# Exploring substitutions in a minibinder against an Acinetobacter SinR family protein

The target is a SinR family protein from Acinetobacter.

Target sequence: MAVYSITYDLIKTKDYEKLFKGIELISGGNWARPTASQWLISSTKTSAQVRDYLLGCIDTDDKLFVVEIKPDTWASWNISKNVESWFLKPSI

Starting binder sequence: SLRELARWAQGQPGNFNAMNLAQAQARLSEAQEFLRVVDEEGDPDDDDTRQERAMAKFLIERAQERIRELRASSGSSSSQ

Structure prediction before any mutation:
Amino acid sequence: MAVYSITYDLIKTKDYEKLFKGIELISGGNWARPTASQWLISSTKTSAQVRDYLLGCIDTDDKLFVVEIKPDTWASWNISKNVESWFLKPSI
Amino acid sequence: SLRELARWAQGQPGNFNAMNLAQAQARLSEAQEFLRVVDEEGDPDDDDTRQERAMAKFLIERAQERIRELRASSGSSSSQ
Repeated sequence: MAVYSITYDLIKTKDYEKLFKGIELISGGNWARPTASQWLISSTKTSAQVRDYLLGCIDTDDKLFVVEIKPDTWASWNISKNVESWFLKPSI
Repeated sequence: SLRELARWAQGQPGNFNAMNLAQAQARLSEAQEFLRVVDEEGDPDDDDTRQERAMAKFLIERAQERIRELRASSGSSSSQ
């Protein structure tokens, strides 16, 4: 299991609902949102596999960035305690 | 307010699969209120408003799905 941060910019169609459903599916329902436009997911897939799946949820002009976040490498300020707790759980 | 509800939505991890019926029903009610406030207070031409509306609709649909799952698995005669 790896934790990925997914960030995006939708340009033309901005079908956010389609993207959110895609993220729900690829994460198996295991996600959190530290900010409005950033999702954290837990997944057994690689960052490239996550990117490739989500490409089907967006238009060619849209921007998508997927990066793995390792334990003990992150810091935060003023984010939800529920989101921090989600990220600190080692096997959820 | 719209800002308070957006902060609420951001603070809730996706854990629908762990919710019981009461929790899922509460989440549905909260998501429906979020959508009503977005539609009432938000600028429909603003991209942030469009994203919040999509989030509210997504949360409503996901909560409804969880409620259907729980009702299908528990039957109508549950003591809870």

Every verdict on binding here is a prediction, and the structures too are computed rather than measured.

## Round 1: R50→I and A54→G

Problem: In the binder's third helix, R50→I removes a positive charge and A54→G removes a methyl group. How does this compare with the starting design?

Solution: The variant outperforms it in silico and becomes the running best. Binder R50 only grazes target K14 and Y16, whereas I50 rests against both, plausibly because a branched hydrocarbon suits the lysine stem and tyrosine ring. G54 gives up most of alanine's contact with target Y16, E17 and F20. Both substitutions carry forward, though their separate effects are unknown.

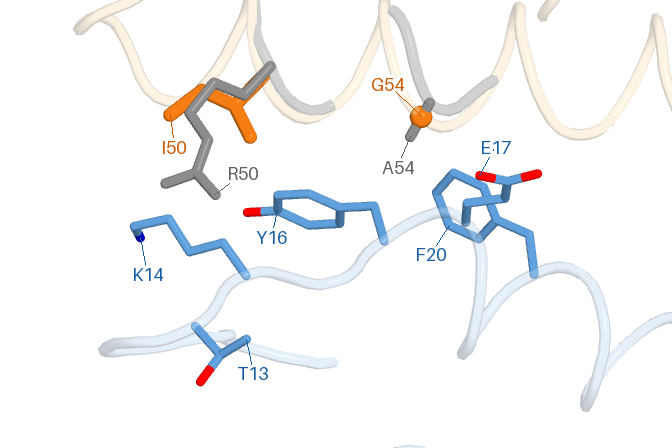
R50→I and A54→G, with old side chains gray, new ones orange, and target residues including K14, Y16, E17 and F20 blue. In every panel, a dashed line is a polar contact in that particular model; the discussion ignores those that don't recur across predictions.

## Round 2: D47→I and I50→N

Problem: What if D47→I makes one position in helix 3 nonpolar while I50→N makes another polar?

Solution: Predicted binding is reduced. Binder D47 forms a salt bridge with target K14 and a hydrogen bond with target Y16, and isoleucine can supply neither. N50 loses the packing of I50, and binder K57 loses its salt bridge to target E17. Any of these losses could contribute.

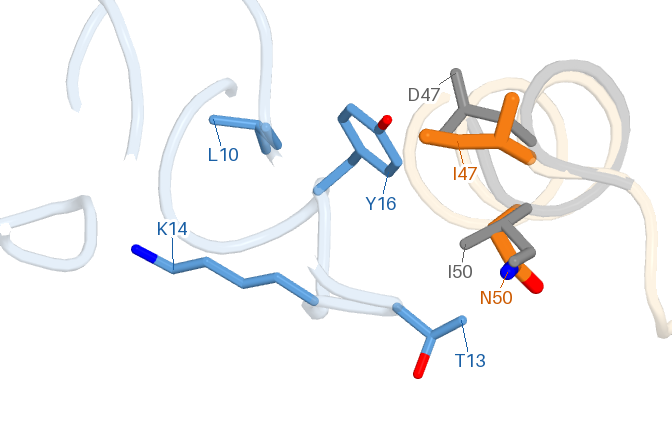
D47→I and I50→N beside target L10, T13, K14 and Y16.

## Round 3: Q10→E and P13→T

Problem: Q10→E adds a negative charge to the binder's first helix, and P13→T replaces a proline in the following loop. What happens?

Solution: Predicted binding is essentially unchanged, so neither is kept. E10 retains contact with target T35 but loses glutamine's hydrogen bonds to the target backbone at P34 and A36, as expected of a side chain with no donor. T13 adds target V83 to proline's contacts, and binder Q12 gains a backbone hydrogen bond with target R33. Gains and losses may cancel.

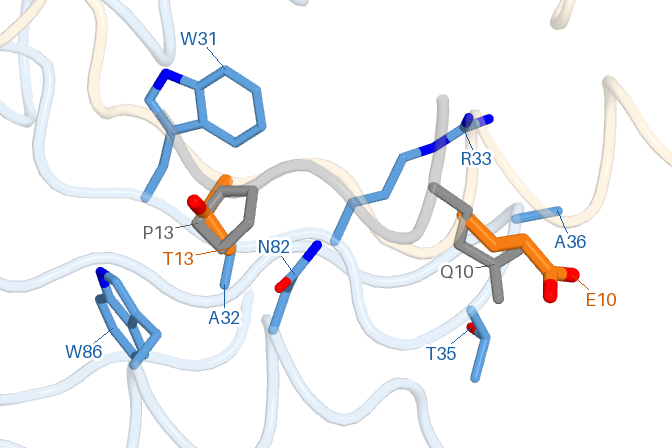
Q10→E and P13→T near target A32, R33, T35, A36, N82 and W86.

## Round 4: N17→R and E52→Q

Problem: Does it matter if the binder becomes more positive, through N17→R in the loop and E52→Q in helix 3?

Solution: The variant performs about equally in silico, and the running best stands. R17 keeps asparagine's hydrogen bond to the backbone of target G28 and adds some packing there. Binder E52 only skims target R33 and A36, so Q52, which has no lasting contact, seems to forfeit little.

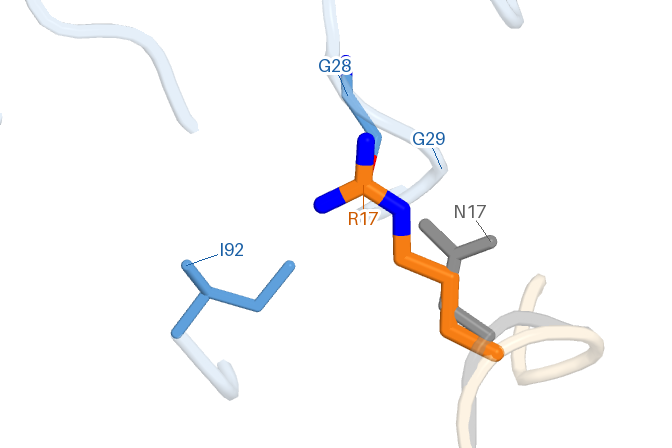
N17→R with target G28, G29 and I92.

## Round 5: F16→M and E52→V

Problem: F16→M trades a ring in the loop for a flexible chain, and E52→V puts a branched hydrocarbon in helix 3. Which way does the prediction go?

Solution: The pair is predicted to impair binding. Both positions touch the target lightly at most, before or after, so their own contacts explain little. The cost may be indirect: binder Q10 and G11 lose hydrogen bonds to target P34 and N82, and binder M55 parts from target W31.

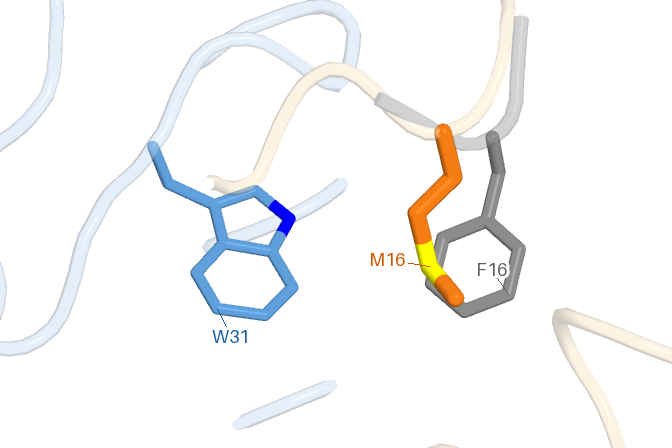
F16→M next to target W31.

## Round 6: F16→G and F58→Q

Problem: What follows from replacing two phenylalanines, with F16→G in the loop and F58→Q in helix 3?

Solution: Predicted binding is sharply reduced. The variant cannot be placed reliably on the target, so its contacts are unknown. In the running best, F58 lies against target F20, K21, E24 and W31, while binder F16 only brushes that tryptophan. Losing the well-packed ring is a likely cause, though glycine may also loosen the loop.

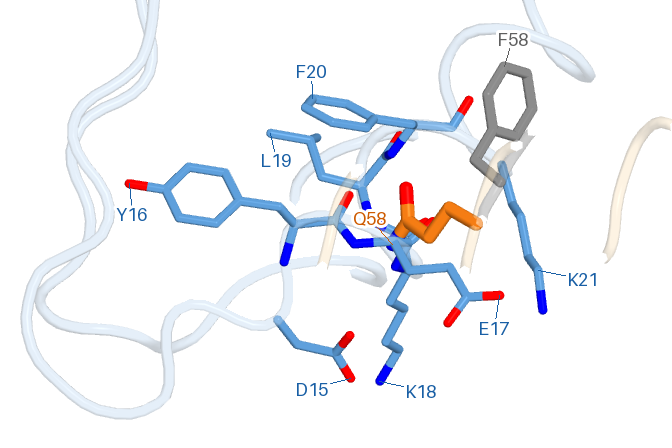
F58→Q, with the variant laid onto the earlier design's pose, near target Y16, E17, F20 and K21.

## Round 7: Q51→Y and F58→Y

Problem: Tyrosine offers both a ring and a hydroxyl. How does helix 3 fare with Q51→Y and F58→Y?

Solution: The design underperforms badly in silico. Y51 loses glutamine's hydrogen bond to target Y8 but gains others to target R33 and A36. Y58 keeps phenylalanine's packing and adds hydrogen bonds to target E24 and W31. These contacts do not explain so large a drop. Crowding or the cost of burying hydroxyls may outweigh the new bonds.

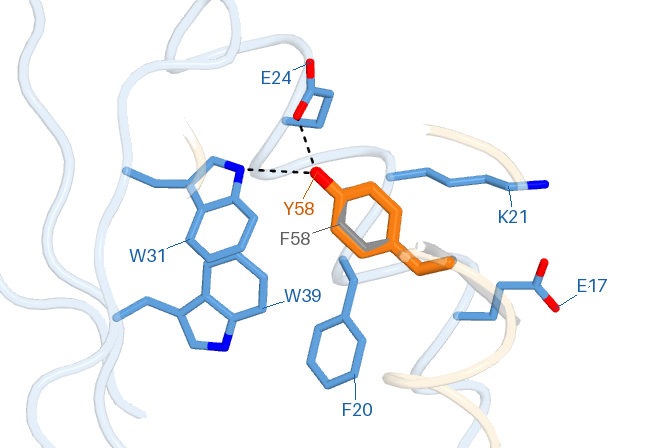
F58→Y among target F20, K21, E24, W31 and W39.

## Round 8: F16→V and Q51→F

Problem: Suppose the loop gives up a ring through F16→V while helix 3 gains one through Q51→F. What is the effect?

Solution: This is predicted to impair binding severely. F51 still lies against target Y16 and F20 but cannot hydrogen bond to target Y8, and V16 loses a faint contact with target W31. Both aromatic replacements at binder position 51 lack the Y8 bond, which suggests that it matters, although neither is tested alone.

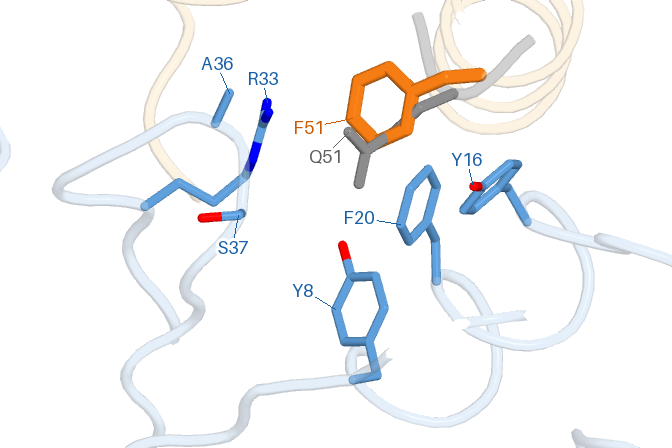
Q51→F facing target Y8, Y16 and F20.

## Round 9: P13→T and A63→S

Problem: What comes of pairing P13→T in the loop with A63→S in helix 3?

Solution: Predicted binding is improved, and both substitutions enter the running best. T13 keeps proline's contacts with target A32, N82 and W86 and adds V83. As in round 3, binder Q12 settles against target W31 and pairs its backbone with target R33, although binder Q10 and G11 each lose a hydrogen bond. Removing proline's constraint may let the loop fit better. Position 63 has no lasting target contact either way, but an indirect contribution remains possible.

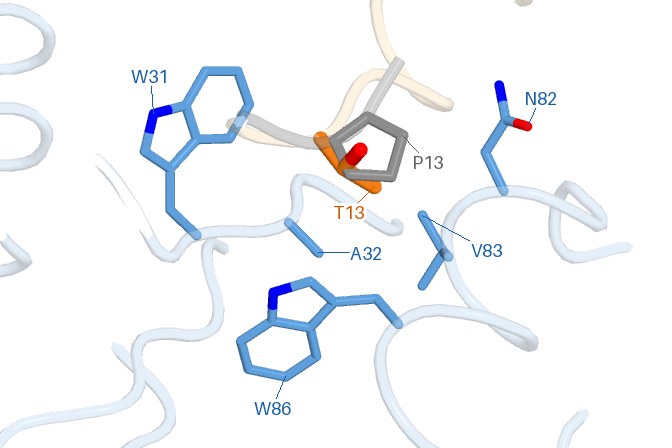
P13→T beside target W31, A32, N82, V83 and W86.

## Round 10: Q10→S and G14→K

Problem: Q10→S shortens a side chain in helix 1, and G14→K adds a long, charged one to the loop. How does the design respond?

Solution: It falls far behind the running best in silico. S10 touches target T35 but no longer A36. K14 keeps a backbone hydrogen bond to target W31 and leans on that residue, yet binder T13 loses target V83 and W86. The loop may need glycine's flexibility, the helix may need glutamine's reach, or both.

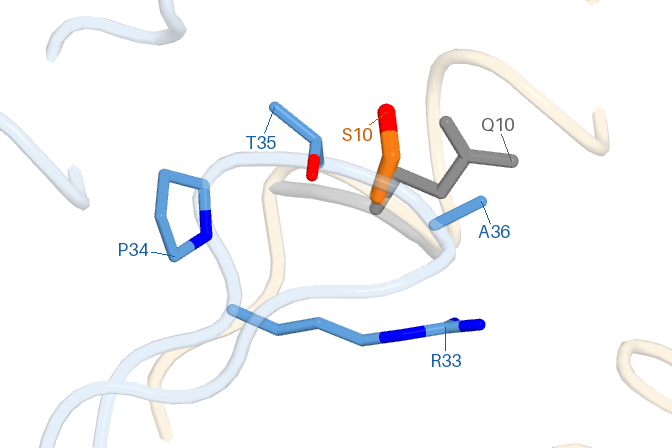
Q10→S alongside target R33, P34, T35 and A36.

## Round 11: T13→W and E61→D

Problem: What do you expect from a bulkier loop residue, T13→W, and a shorter acid in helix 3, E61→D?

Solution: Together they are predicted to impair binding. W13 keeps target A32 and N82 but loses V83 and W86, and binder G11 loses its hydrogen bond to target S80. D61 preserves glutamate's contacts, including the salt bridge to target K21. Suspicion therefore falls on tryptophan, which may be too large for this spot.

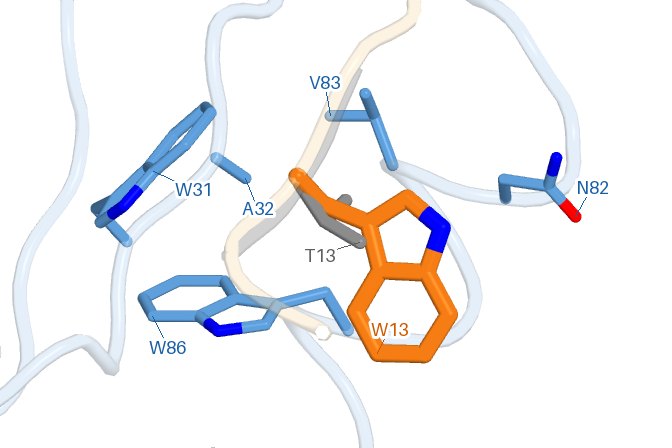
T13→W near target A32, N82, V83 and W86.

## Round 12: Q51→I and R62→H

Problem: In helix 3, Q51→I swaps an amide for a hydrocarbon, and R62→H introduces a shorter, mostly neutral side chain. Where does that leave the design?

Solution: It underperforms in silico. I51 touches target Y16 and A36 but loses target F20 and the hydrogen bond to target Y8. H62 still meets target E24, though without arginine's salt bridge. Each substitution removes a polar pairing, so either could be responsible.

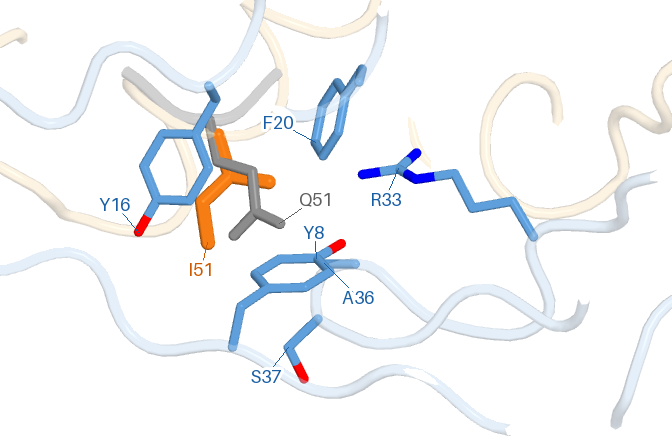
Q51→I with target Y8, Y16, F20 and A36.

## Round 13: F16→Q and D47→H

Problem: How does the binder fare with F16→Q in the loop and D47→H in helix 3?

Solution: Predicted binding is reduced. H47 keeps the hydrogen bond to target Y16 but loses the salt bridge to target K14, hinting that aspartate's charge is useful. Q16 stays peripheral, just reaching target N30. Several loop contacts also rearrange, so the cause is uncertain.

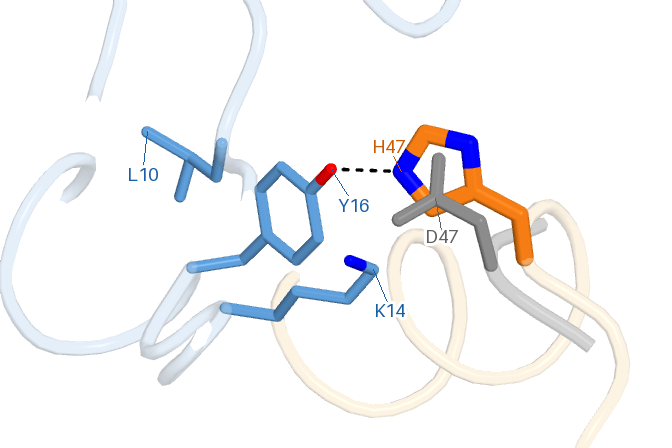
D47→H beside target L10, K14 and Y16.

## Round 14: D47→P and M55→I

Problem: D47→P and M55→I bring two less flexible residues into helix 3. What is the result?

Solution: A large loss of binding is predicted. P47 makes neither of aspartate's bonds to target K14 and Y16. I55 retains target F20, R33 and W39 but misses W31, perhaps because it lacks methionine's reach. The running best's salt bridge between binder E52 and target R33 also disappears.

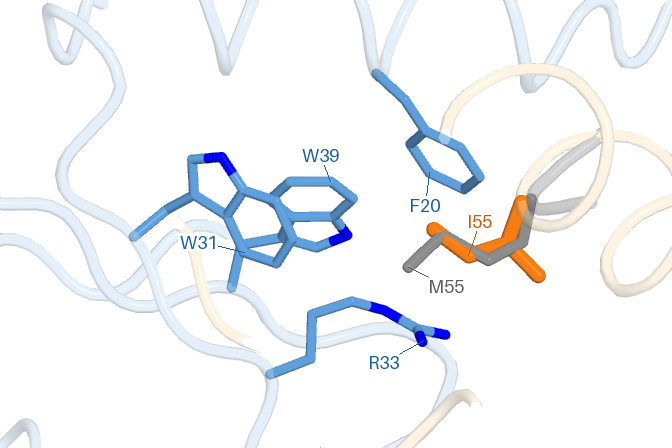
M55→I among target F20, W31, R33 and W39.

## Round 15: Q51→Y and M55→G

Problem: What if bulk shifts along helix 3, with Q51→Y adding a ring and M55→G removing a side chain?

Solution: The variant underperforms by a wide margin in silico. Y51 again trades the hydrogen bond to target Y8 for bonds to target R33 and A36. Of methionine's packing against target F20, W31, R33 and W39, G55 retains only a trace at F20. Glycine probably leaves a cavity and may weaken the helix.

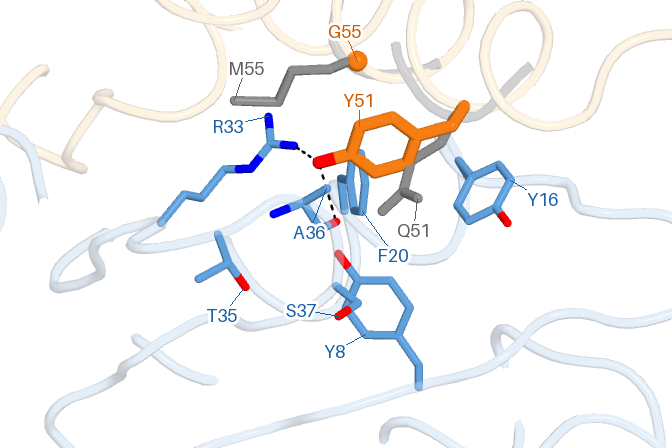
Q51→Y and M55→G near target Y8, Y16, F20, R33 and A36.

## Round 16: Q10→H and T13→P

Problem: Q10→H places a ring in helix 1, while T13→P restores the loop's original proline. How does this compare with the running best?

Solution: Predicted binding is greatly reduced. H10 exchanges contact with target T35 for packing and a hydrogen bond at target R33. P13 touches the same residues as threonine, but binder Q12 loses target W31 and its backbone bond to target R33. This fits the idea that proline restricts the loop, though histidine may share the blame.

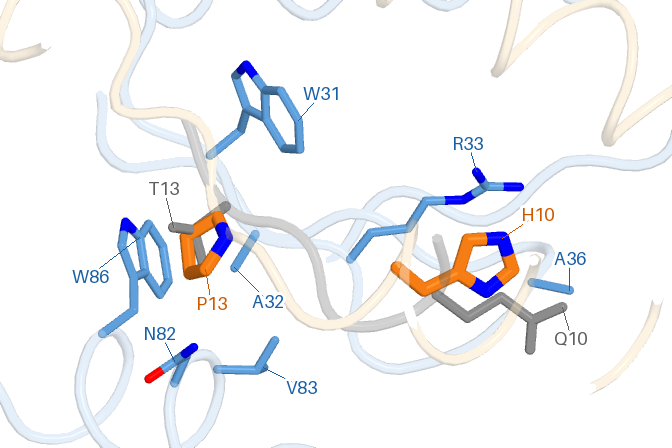
Q10→H and T13→P with target W31, R33, A36, N82, V83 and W86.

## The overall best design

The design from round 9, carrying P13→T, R50→I, A54→G and A63→S, is the overall best. It far outperforms the starting design in silico, and its interface is predicted with confidence.

Final binder sequence: SLRELARWAQGQTGNFNAMNLAQAQARLSEAQEFLRVVDEEGDPDDDDTIQERGMAKFLIERSQERIRELRASSGSSSSQ

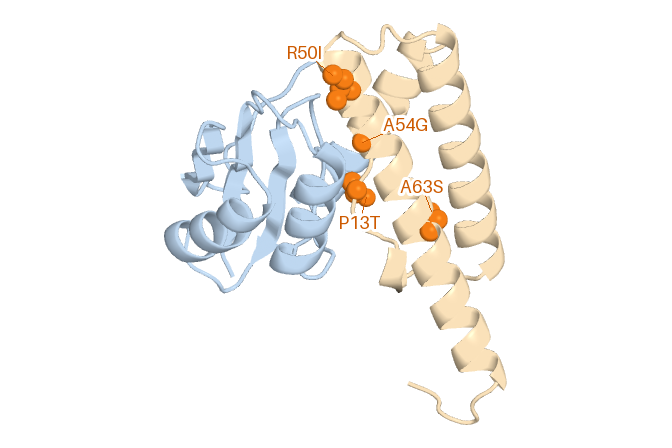
The whole final complex, with the target pale blue, the binder pale orange and side chains that differ from the start as orange spheres.

## What this target wants from a binder

Because substitutions come in pairs, preferences at single positions are inferences. Along binder helix 3, the predictions favor a nonpolar center: flexible M55 and aromatic F58 against target F20, W31 and W39, with I50 nearby on target K14 and Y16. Around it they favor matched polar partners, especially an amide at 51 for target Y8, an acid at 47 for target K14 and Y16, and arginine at 62 for target E24. Binder E52, K57 and E61 add modelled salt bridges to target R33, E17 and K21, respectively.

In helix 1 and the loop, the predictions favor glutamine at 10, compact threonine at 13 and glycine at 14, a combination that lets the binder backbone pair with target W31 and R33.

They disfavor designs that put aromatic or branched nonpolar residues at 51, remove the charge at 47, shorten M55, make 58 more polar or add bulk at 13 or 14. Every design replacing binder F16 also underperforms in silico, despite that residue's slight contact. Extra hydrogen bonds alone are no assurance of better predicted binding.